User: The target is the antitumor antibiotic C-1027 apoprotein from Streptomyces globisporus.

Target sequence: APAFSVSPASGLSDGQSVSVSVSGAAAGETYYIAQCAPVGGQDACNPATATSFTTDASGAASFSFVVRKSYTGSTPEGTPVGSVDCATAACNLGAGNSGLDLGHVALTFG

Starting antibody Fv, numbered sequentially along its heavy (HC) and light (LC) chains: VH: QVQLQESGPGLVKPSQTLSLTCSFSGFPLISAMLAIGWIRQPSGKGLEWLAHILGDDIKNYNPSLKSRLTISKDTSKNQVSLKITSVTAADTAVYFCAREIPRYGTIDSWGQGTLVTVSS VL: DIQMTQSTSSLSASVGDRVTITCRASQSISDKLNWYQQKPGKAVKLLIYWASNLQSGVPSRFSGSGSGTDYTLTISSLQQEDFATYFCQQSLNNHYTFGQGTKLEIK

Backbone model:
């Protein structure tokens, strides 16, 4: 089964680098990762930090990701949704691609 | 408004390189959340996905055509380009550029298409 | 490659009819199936994603269902503007493939 972890995921500061680890995904496959929160019934993601990664031959990846306490959000389709403040919105870091959801990890700041 | 428009040569001779340009507006192509892809449709036939490029410059290609395809973007011009080398009559088709949401695997906005004929 | 088959190449129907279009995958695709509408002279339109999710702006008479290898698009009460060619597409991997299309014609 795929595993997706983020450390640290609490006590976070704006602009902090966190460690992301993926295992058990498809080998040599591209996945997408973004910080998002539900805002007004929409999935408000941070396009400024959203990125992709490719797993190795064993289906694993490890890399750093910069989280933001607040950001200008958009839906995955690129529709603006306004400011997101992770002090009040339920922010998470989520990853996957069309074929496999790697899951998400709640992010808490402060 | 999301808009995409293809431009291409119309007619290409066999063995030459086919170059296509997609001009887009209404969204920024700056992150891995969005991609621009190319799909083609030969006359009276189905659709064939060719390649896409993400806003973070990651590229994926149709494996059967990968050796002949190059996709690139120029963010300053809001353009994505596709090159297909060593064309044959089998490359005659309507070529569409389209916006993709890679996380969902959807192709949610399409251009009108541009016909390219490879004549022997 | 995952082969997508639409066994019916054309259908005839009247305004008001309930229409079902089918799509079969060569292997299970875990609901990673999208439906598109193509009309001459118009941009292709996404209708349904992940088997059953209606795209924003698409009329509620369109719906999708299915699982595993067998998927359907249903139009509950056909309208004049629905006469078009419909394609399915799998998105299980980064290498998308399409069905051959089903042309829906006015009877």
């Amino acid at each position: 089964a795929p595993a997706f972890s983020v450390s640290p995921a609490s006590g976070l500061s704006d602009g902090q680098s966190v460690s992301v680890s993926v295992s058990g995904a498809a080998a040599g496959e591209t996945y997408y990762i973004a910080q998002c929160a539900p805002v007004g019934g929409q999935d408000a993601c941070n396009p400024a930090t959203a990125t992709s990664f490719t797993t190795d031959a064993s289906g694993a990846a490890s890399f750093s990701f910069v989280v933001r306490k607040s950001y200008t959000g958009s839906t995955p389709e690129g529709t603006p949704v306004g400011s997101v403040d992770c002090a009040t919105a339920a922010c998470n870091l989520g990853a996957g691609n069309s074929g496999l959801d790697l899951g998400h990890v709640a992010l808490t700041f402060g | 408004q999301v808009q995409l428009q293809e431009s291409g040569p119309g007619l290409v001779k066999p063995s030459q390189t086919l170059s296509l340009t997609c001009s887009f507006s209404g969204f920024p192509l700056i992150s891995a959340m969005l991609a621009i892809g190319w799909i083609r449709q030969p006359s009276g036939k189905g659709l064939e996905w060719l390649a896409h490029i993400l806003g973070d410059d990651i590229k994926n290609y149709n494996p059967s055509l990968k050796s002949r395809l190059t996709i690139s973007k120029d963010t300053s011009k809001n353009q994505v380009s596709l090159k297909i080398t060593s064309v044959t009559a089998a490359d005659t088709a309507v070529y569409f550029c389209a916006r993709e949401i890679p996380r969902y695997g959807t192709i949610d906005s399409w251009g009108q298409g541009t016909l390219v004929t490879v004549s022997s | 490659d995952i082969q997508m088959t639409q066994s019916t190449s054309s259908l005839s129907a009247s305004v008001g009819d309930r229409v079902t279009i089918t799509c079969r995958a060569s292997q299970s695709i875990s609901d990673k199936l999208n439906w598109y509408q193509q009309k001459p002279g118009k941009a292709v339109k996404l209708l349904i994603y992940w088997a059953s999710n209606l795209q924003s702006g698409v009329p509620s008479r369109f719906s999708g269902s299915g699982s595993g290898t067998d998927y359907t698009l249903t139009i509950s009460s056909l309208q004049q503007e629905d006469f078009a060619t419909y394609f399915c597409q799998q998105s299980l991997n980064n290498h998308y493939t399409f069905g051959q299309g089903t042309k829906l014609e006015i009877k």

All structures and outcomes here are computed predictions, untested by experiment.

What does HC Asp56Asn do?

Reply: HC Asp56, in CDR-H2, hydrogen-bonds to target Thr51 and Ser52, including the Ser52 backbone. Predicted affinity is about the same with asparagine, so the starting design remains the reference. Only the Thr51 bond survives, but LC Leu92 gains contact with target Gly99, which may compensate.

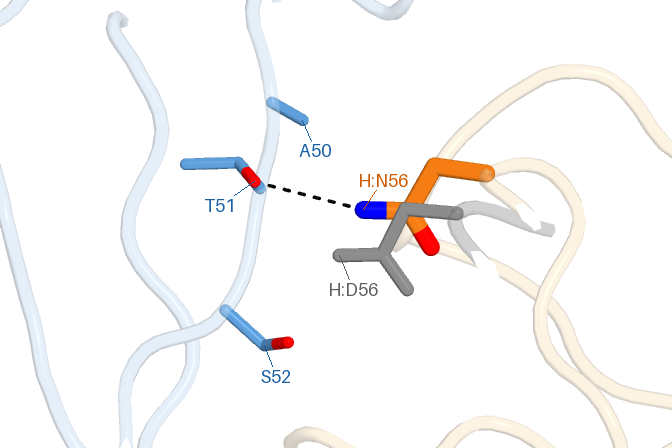
HC Asp56Asn, with the old side chain gray, the new one orange and target Ala50, Thr51 and Ser52 blue. Here and below, any dashes link polar atoms that lie close in one sampled model; a bond that most other predictions lack is treated as absent in the text.

User: What about HC Arg103Glu?

Reply: HC Arg103, in CDR-H3, only grazes target Tyr32, Asn97 and Ser98. The mutant is predicted to bind about as well and is not kept. Glutamate packs against and hydrogen-bonds to target Tyr32, but lies near the negative target Asp43, so repulsion may cancel the benefit.

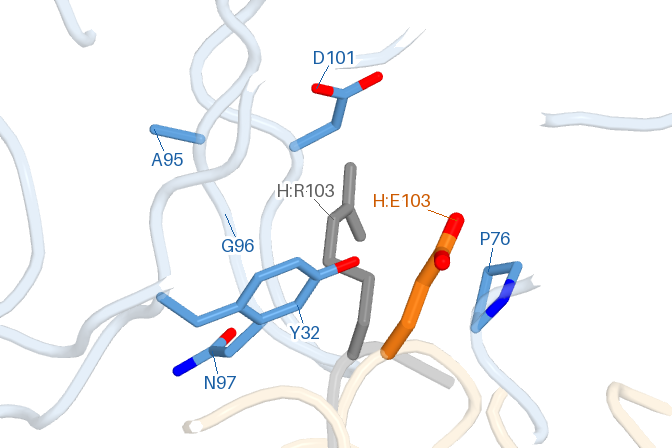
HC Arg103Glu beside target Tyr32, Pro76 and Asn97.

User: And LC Ser91Glu?

Reply: LC Ser91, in CDR-L3, hydrogen-bonds through its backbone to target Ser98. Predicted affinity falls, so serine stays. The mutant cannot be placed reliably on the target, leaving its contacts unknown. A longer, charged side chain may be hard to accommodate here.

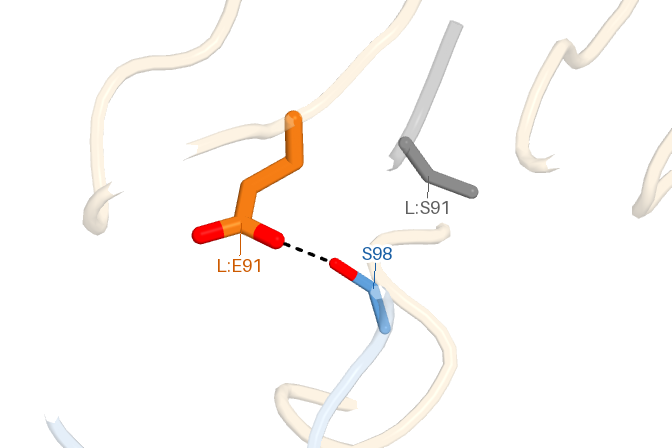
LC Ser91Glu with target Ser98.

User: How does LC Leu92Tyr fare?

Reply: LC Leu92, also in CDR-L3, brushes target Ser98 and Gly99. Predicted binding is essentially unchanged, and the reference stands. Tyrosine forms a backbone hydrogen bond with target Gly99, while LC Lys32 loses its hold on target Ser98, suggesting an even trade.

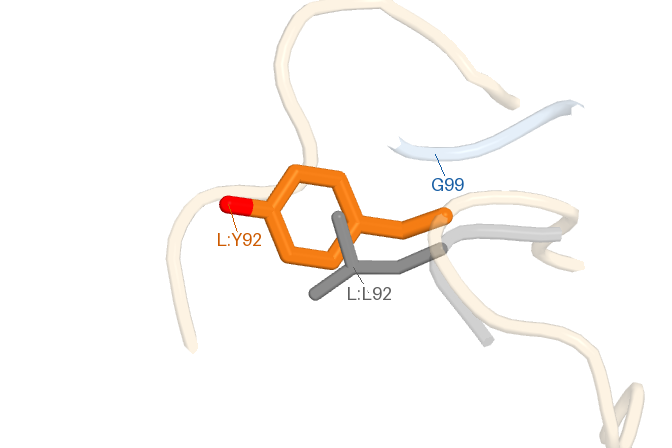
LC Leu92Tyr next to target Gly99.

User: What happens with HC Met33Val?

Reply: HC Met33, in CDR-H1, nestles against target Cys45, Pro47, Ala50 and Pro76. This is a large predicted loss, so methionine stays. No dependable model of the complex emerges, but short, branched valine probably cannot reach across this nonpolar patch as flexible methionine does.

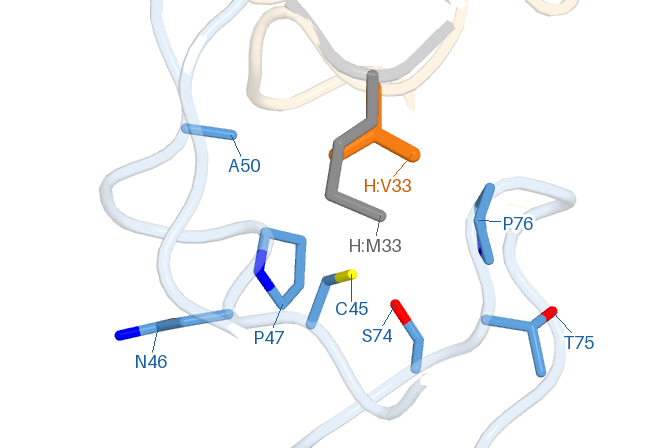
HC Met33Val among target Cys45, Pro47, Ala50 and Pro76.

User: What about HC Arg103Lys?

Reply: The reference still has arginine, in light contact with target Tyr32, Asn97 and Ser98. The mutant is predicted to bind far better and becomes the reference. Lysine lies against target Tyr32 and Pro76 and forms a salt bridge with target Asp43, while HC Pro102 gains a backbone hydrogen bond to target Ser98. Arginine is positive too, so the likely advantage is fit: the slimmer lysine tip may reach Asp43 where the broad guanidinium group does not.

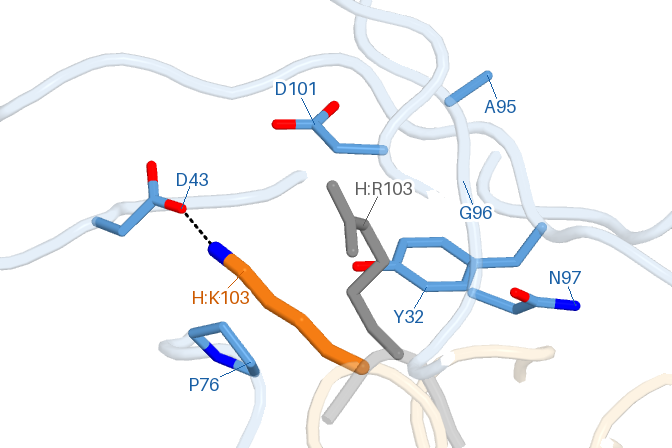
HC Arg103Lys with target Tyr32, Asp43 and Pro76.

User: And HC Leu34Phe?

Reply: HC Leu34, in CDR-H1, rests against target Glu77. Predicted affinity falls sharply, and the mutation is dropped. Phenylalanine touches target Glu77 and Gly78, but neighbouring HC Met33 loses target Cys45 and Ala50. The ring may shift the loop, at a cost that new hydrogen bonds from HC Ser31 and Ala32 do not repay.

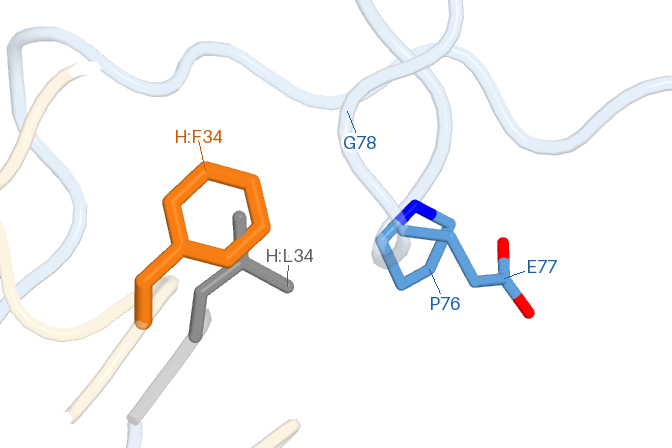
HC Leu34Phe beside target Pro76, Glu77 and Gly78.

User: What does HC Leu34Arg do?

Reply: It replaces the same leucine against target Glu77. The mutant is predicted to bind far worse, so leucine stays. Arginine hydrogen-bonds to the backbone of target Pro76 and Glu77, but HC Arg99 loses its own bond to the Glu77 backbone. Both replacements are larger than leucine and disturb other contacts, which suggests limited room.

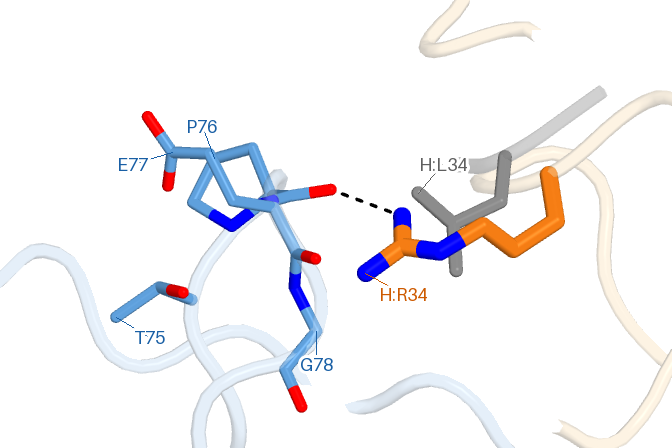
HC Leu34Arg with target Thr75 through Gly78.

User: How about LC Lys32Gln?

Reply: LC Lys32, in CDR-L1, lies against target Ser98 and Gly99 and hydrogen-bonds to the Ser98 backbone. The predicted loss is large, and lysine is retained. Glutamine bonds to the backbone of both residues, yet HC Pro102 loses its bond to target Ser98 and HC Lys103 its packing against target Tyr32. Those changes may contribute, as may removing a positive charge facing an acidic target.

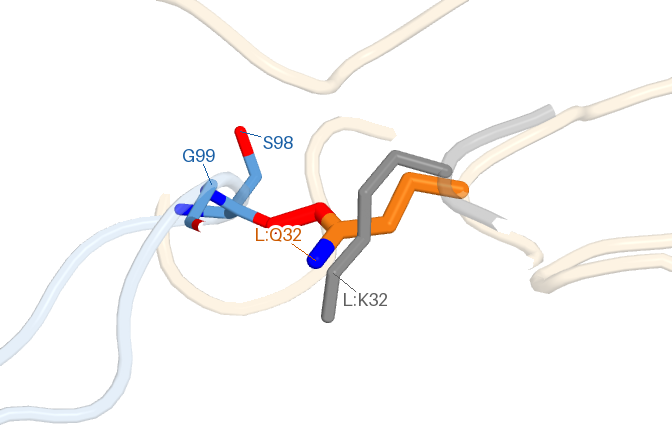
LC Lys32Gln beside target Ser98 and Gly99.

User: What happens with HC Ile58Asn?

Reply: HC Ile58, in CDR-H2, makes only marginal contact with target Thr30 and Ser52. Predicted affinity rises, making this mutant the reference. Asparagine hydrogen-bonds to target Ser52, and its amide probably suits this hydroxyl-rich strand surface better than a hydrocarbon does.

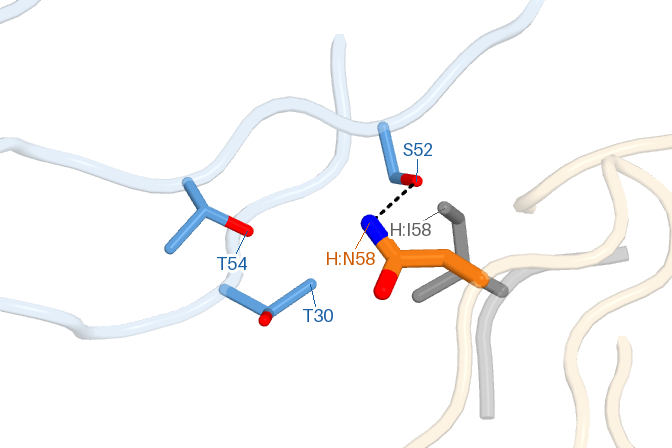
HC Ile58Asn with target Thr30, Ser52 and Thr54.

User: And LC Ser91Ala?

Reply: LC Ser91 still bonds through its backbone to target Ser98. There is no appreciable predicted change, and the reference keeps serine. Alanine preserves that bond, so the hydroxyl seems dispensable. Taken with the glutamate mutant, this suggests that a small, uncharged side chain suits the position.

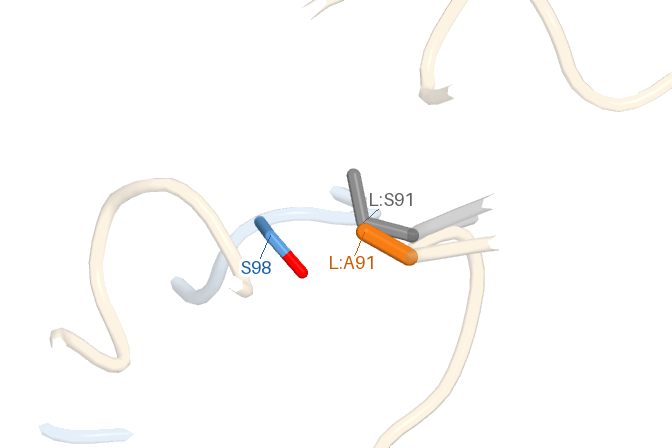
LC Ser91Ala next to target Ser98.

User: How does HC Asn60His fare?

Reply: HC Asn60, in CDR-H2, hydrogen-bonds to target Thr30. The mutant is predicted to bind worse and is set aside. Histidine keeps the bond and adds packing there, but HC Pro102 loses its bond to target Ser98, and HC Asp56 and Lys103 lose packing against target Thr51 and Tyr32, respectively. The ring may alter how the antibody sits.

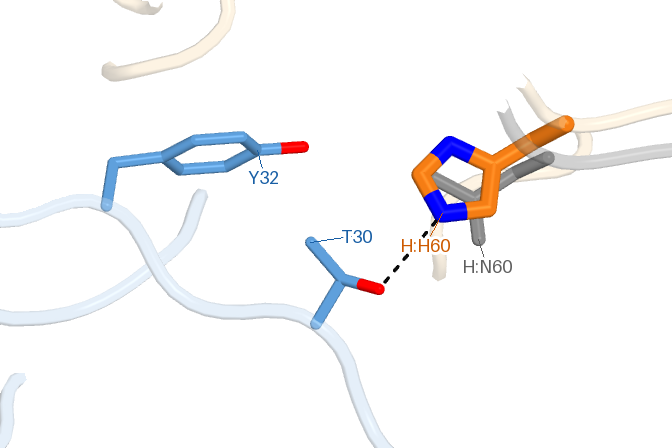
HC Asn60His beside target Thr30 and Tyr32.

User: What about HC Leu54Trp?

Reply: In the reference, HC Leu54 of CDR-H2 hardly reaches target Ser52. The mutation brings a slight predicted gain and is carried forward. Tryptophan spreads over target Thr30, Tyr31, Tyr32 and Ser52, so its broad ring probably covers strand surface that leucine leaves open.

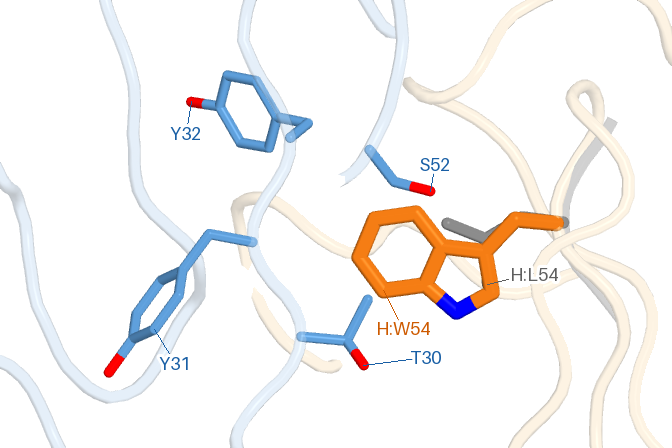
HC Leu54Trp with target Thr30, Tyr31, Tyr32 and Ser52.

User: And LC Asn94Val?

Reply: LC Asn94, in CDR-L3, touches target Glu29, bonds to it through both side chain and backbone, and also bonds to the target Thr30 backbone. Predicted affinity rises slightly, and the mutant becomes the reference. Valine retains only the packing and backbone bond with Glu29, so the contacts do not explain the gain.

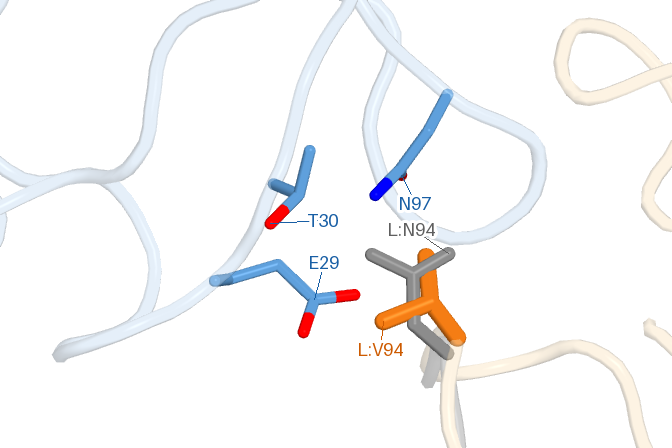
LC Asn94Val beside target Glu29, Thr30 and Asn97.

User: What does LC Val94Ser do?

Reply: LC Val94 leans on target Glu29 and bonds to it through its own backbone. Predicted affinity holds about level, so valine stays. Serine adds a side-chain bond to Glu29, while HC Asn58 and Asn60 lose bonds to target Thr54 and Thr30. A polar and a nonpolar residue fare alike, so hydrophobicity seems unnecessary here.

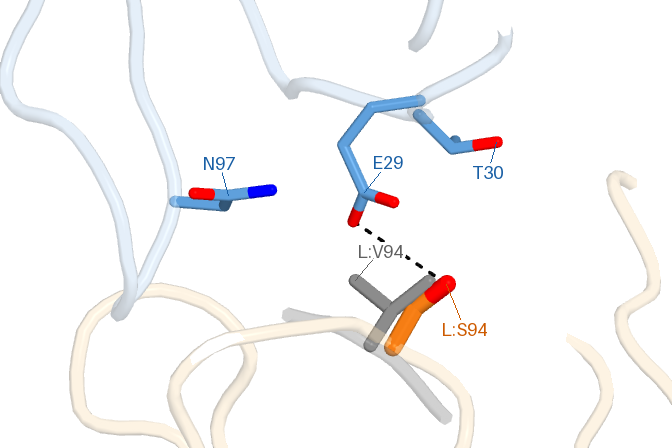
LC Val94Ser with target Glu29, Thr30 and Asn97.

User: How about HC Pro102Thr?

Reply: HC Pro102, in CDR-H3, shares a backbone hydrogen bond with target Ser98. The mutant is predicted to bind about equally well and is not adopted. Threonine keeps that bond. HC Lys103 and Tyr104 lose theirs to Ser98, perhaps offset by new contacts from HC Ile30 and Ala32.

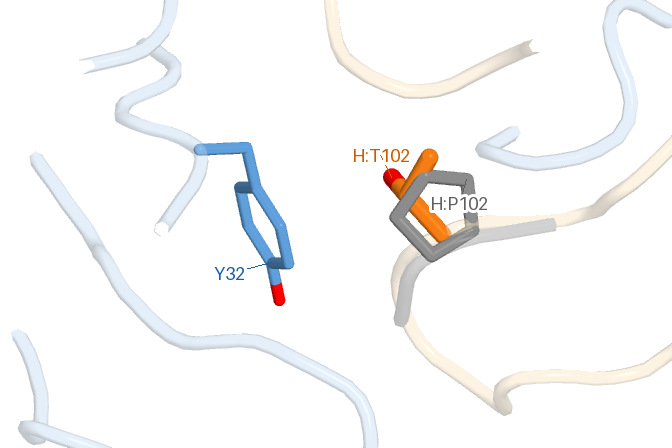
HC Pro102Thr near target Tyr32.

User: Which design ranks highest overall?

Reply: The one combining HC Leu54Trp, HC Ile58Asn, HC Arg103Lys and LC Asn94Val. It is predicted to bind far better than the start, and its interface is modelled with confidence.

Its sequence: VH: QVQLQESGPGLVKPSQTLSLTCSFSGFPLISAMLAIGWIRQPSGKGLEWLAHIWGDDNKNYNPSLKSRLTISKDTSKNQVSLKITSVTAADTAVYFCAREIPKYGTIDSWGQGTLVTVSS VL: DIQMTQSTSSLSASVGDRVTITCRASQSISDKLNWYQQKPGKAVKLLIYWASNLQSGVPSRFSGSGSGTDYTLTISSLQQEDFATYFCQQSLNVHYTFGQGTKLEIK

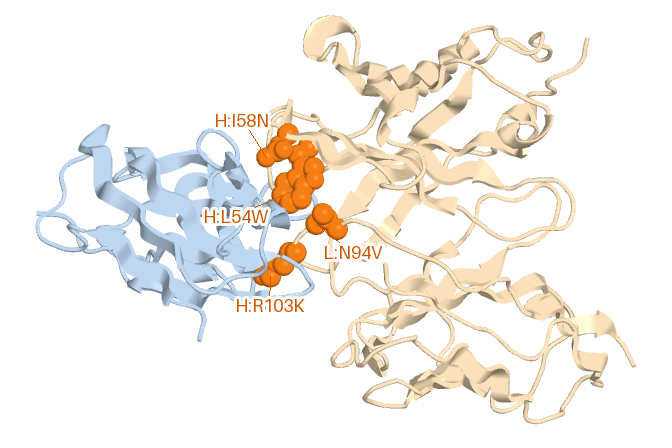
The whole final complex, with the target pale blue, the binder pale orange and side chains that differ from the start as orange spheres.

User: What does this target want from a binder?

Reply: The predictions favor lysine at HC 103, where it pairs with target Asp43 and packs against target Tyr32 and Pro76. They also strongly favor keeping the long, nonpolar HC Met33 near target Ala50 and Pro76, the medium-sized HC Leu34 against target Glu77, and the positive LC Lys32 at the target's Ser98 loop.

Along the target strands bearing Thr30 and Ser52, they favor compact hydrogen-bonding asparagines at HC 58 and 60 and, slightly, a broad tryptophan at HC 54. Positions that bond through their backbone allow some choice: serine or alanine at LC 91, valine or serine at LC 94, and proline or threonine at HC 102.

They argue against shortening HC Met33 to valine, enlarging HC Leu34 or Asn60, swapping LC Lys32 for neutral glutamine, and putting glutamate at LC 91. Extra local contacts are a poor guide by themselves, since several mutants that add them give up others nearby and are predicted to bind worse.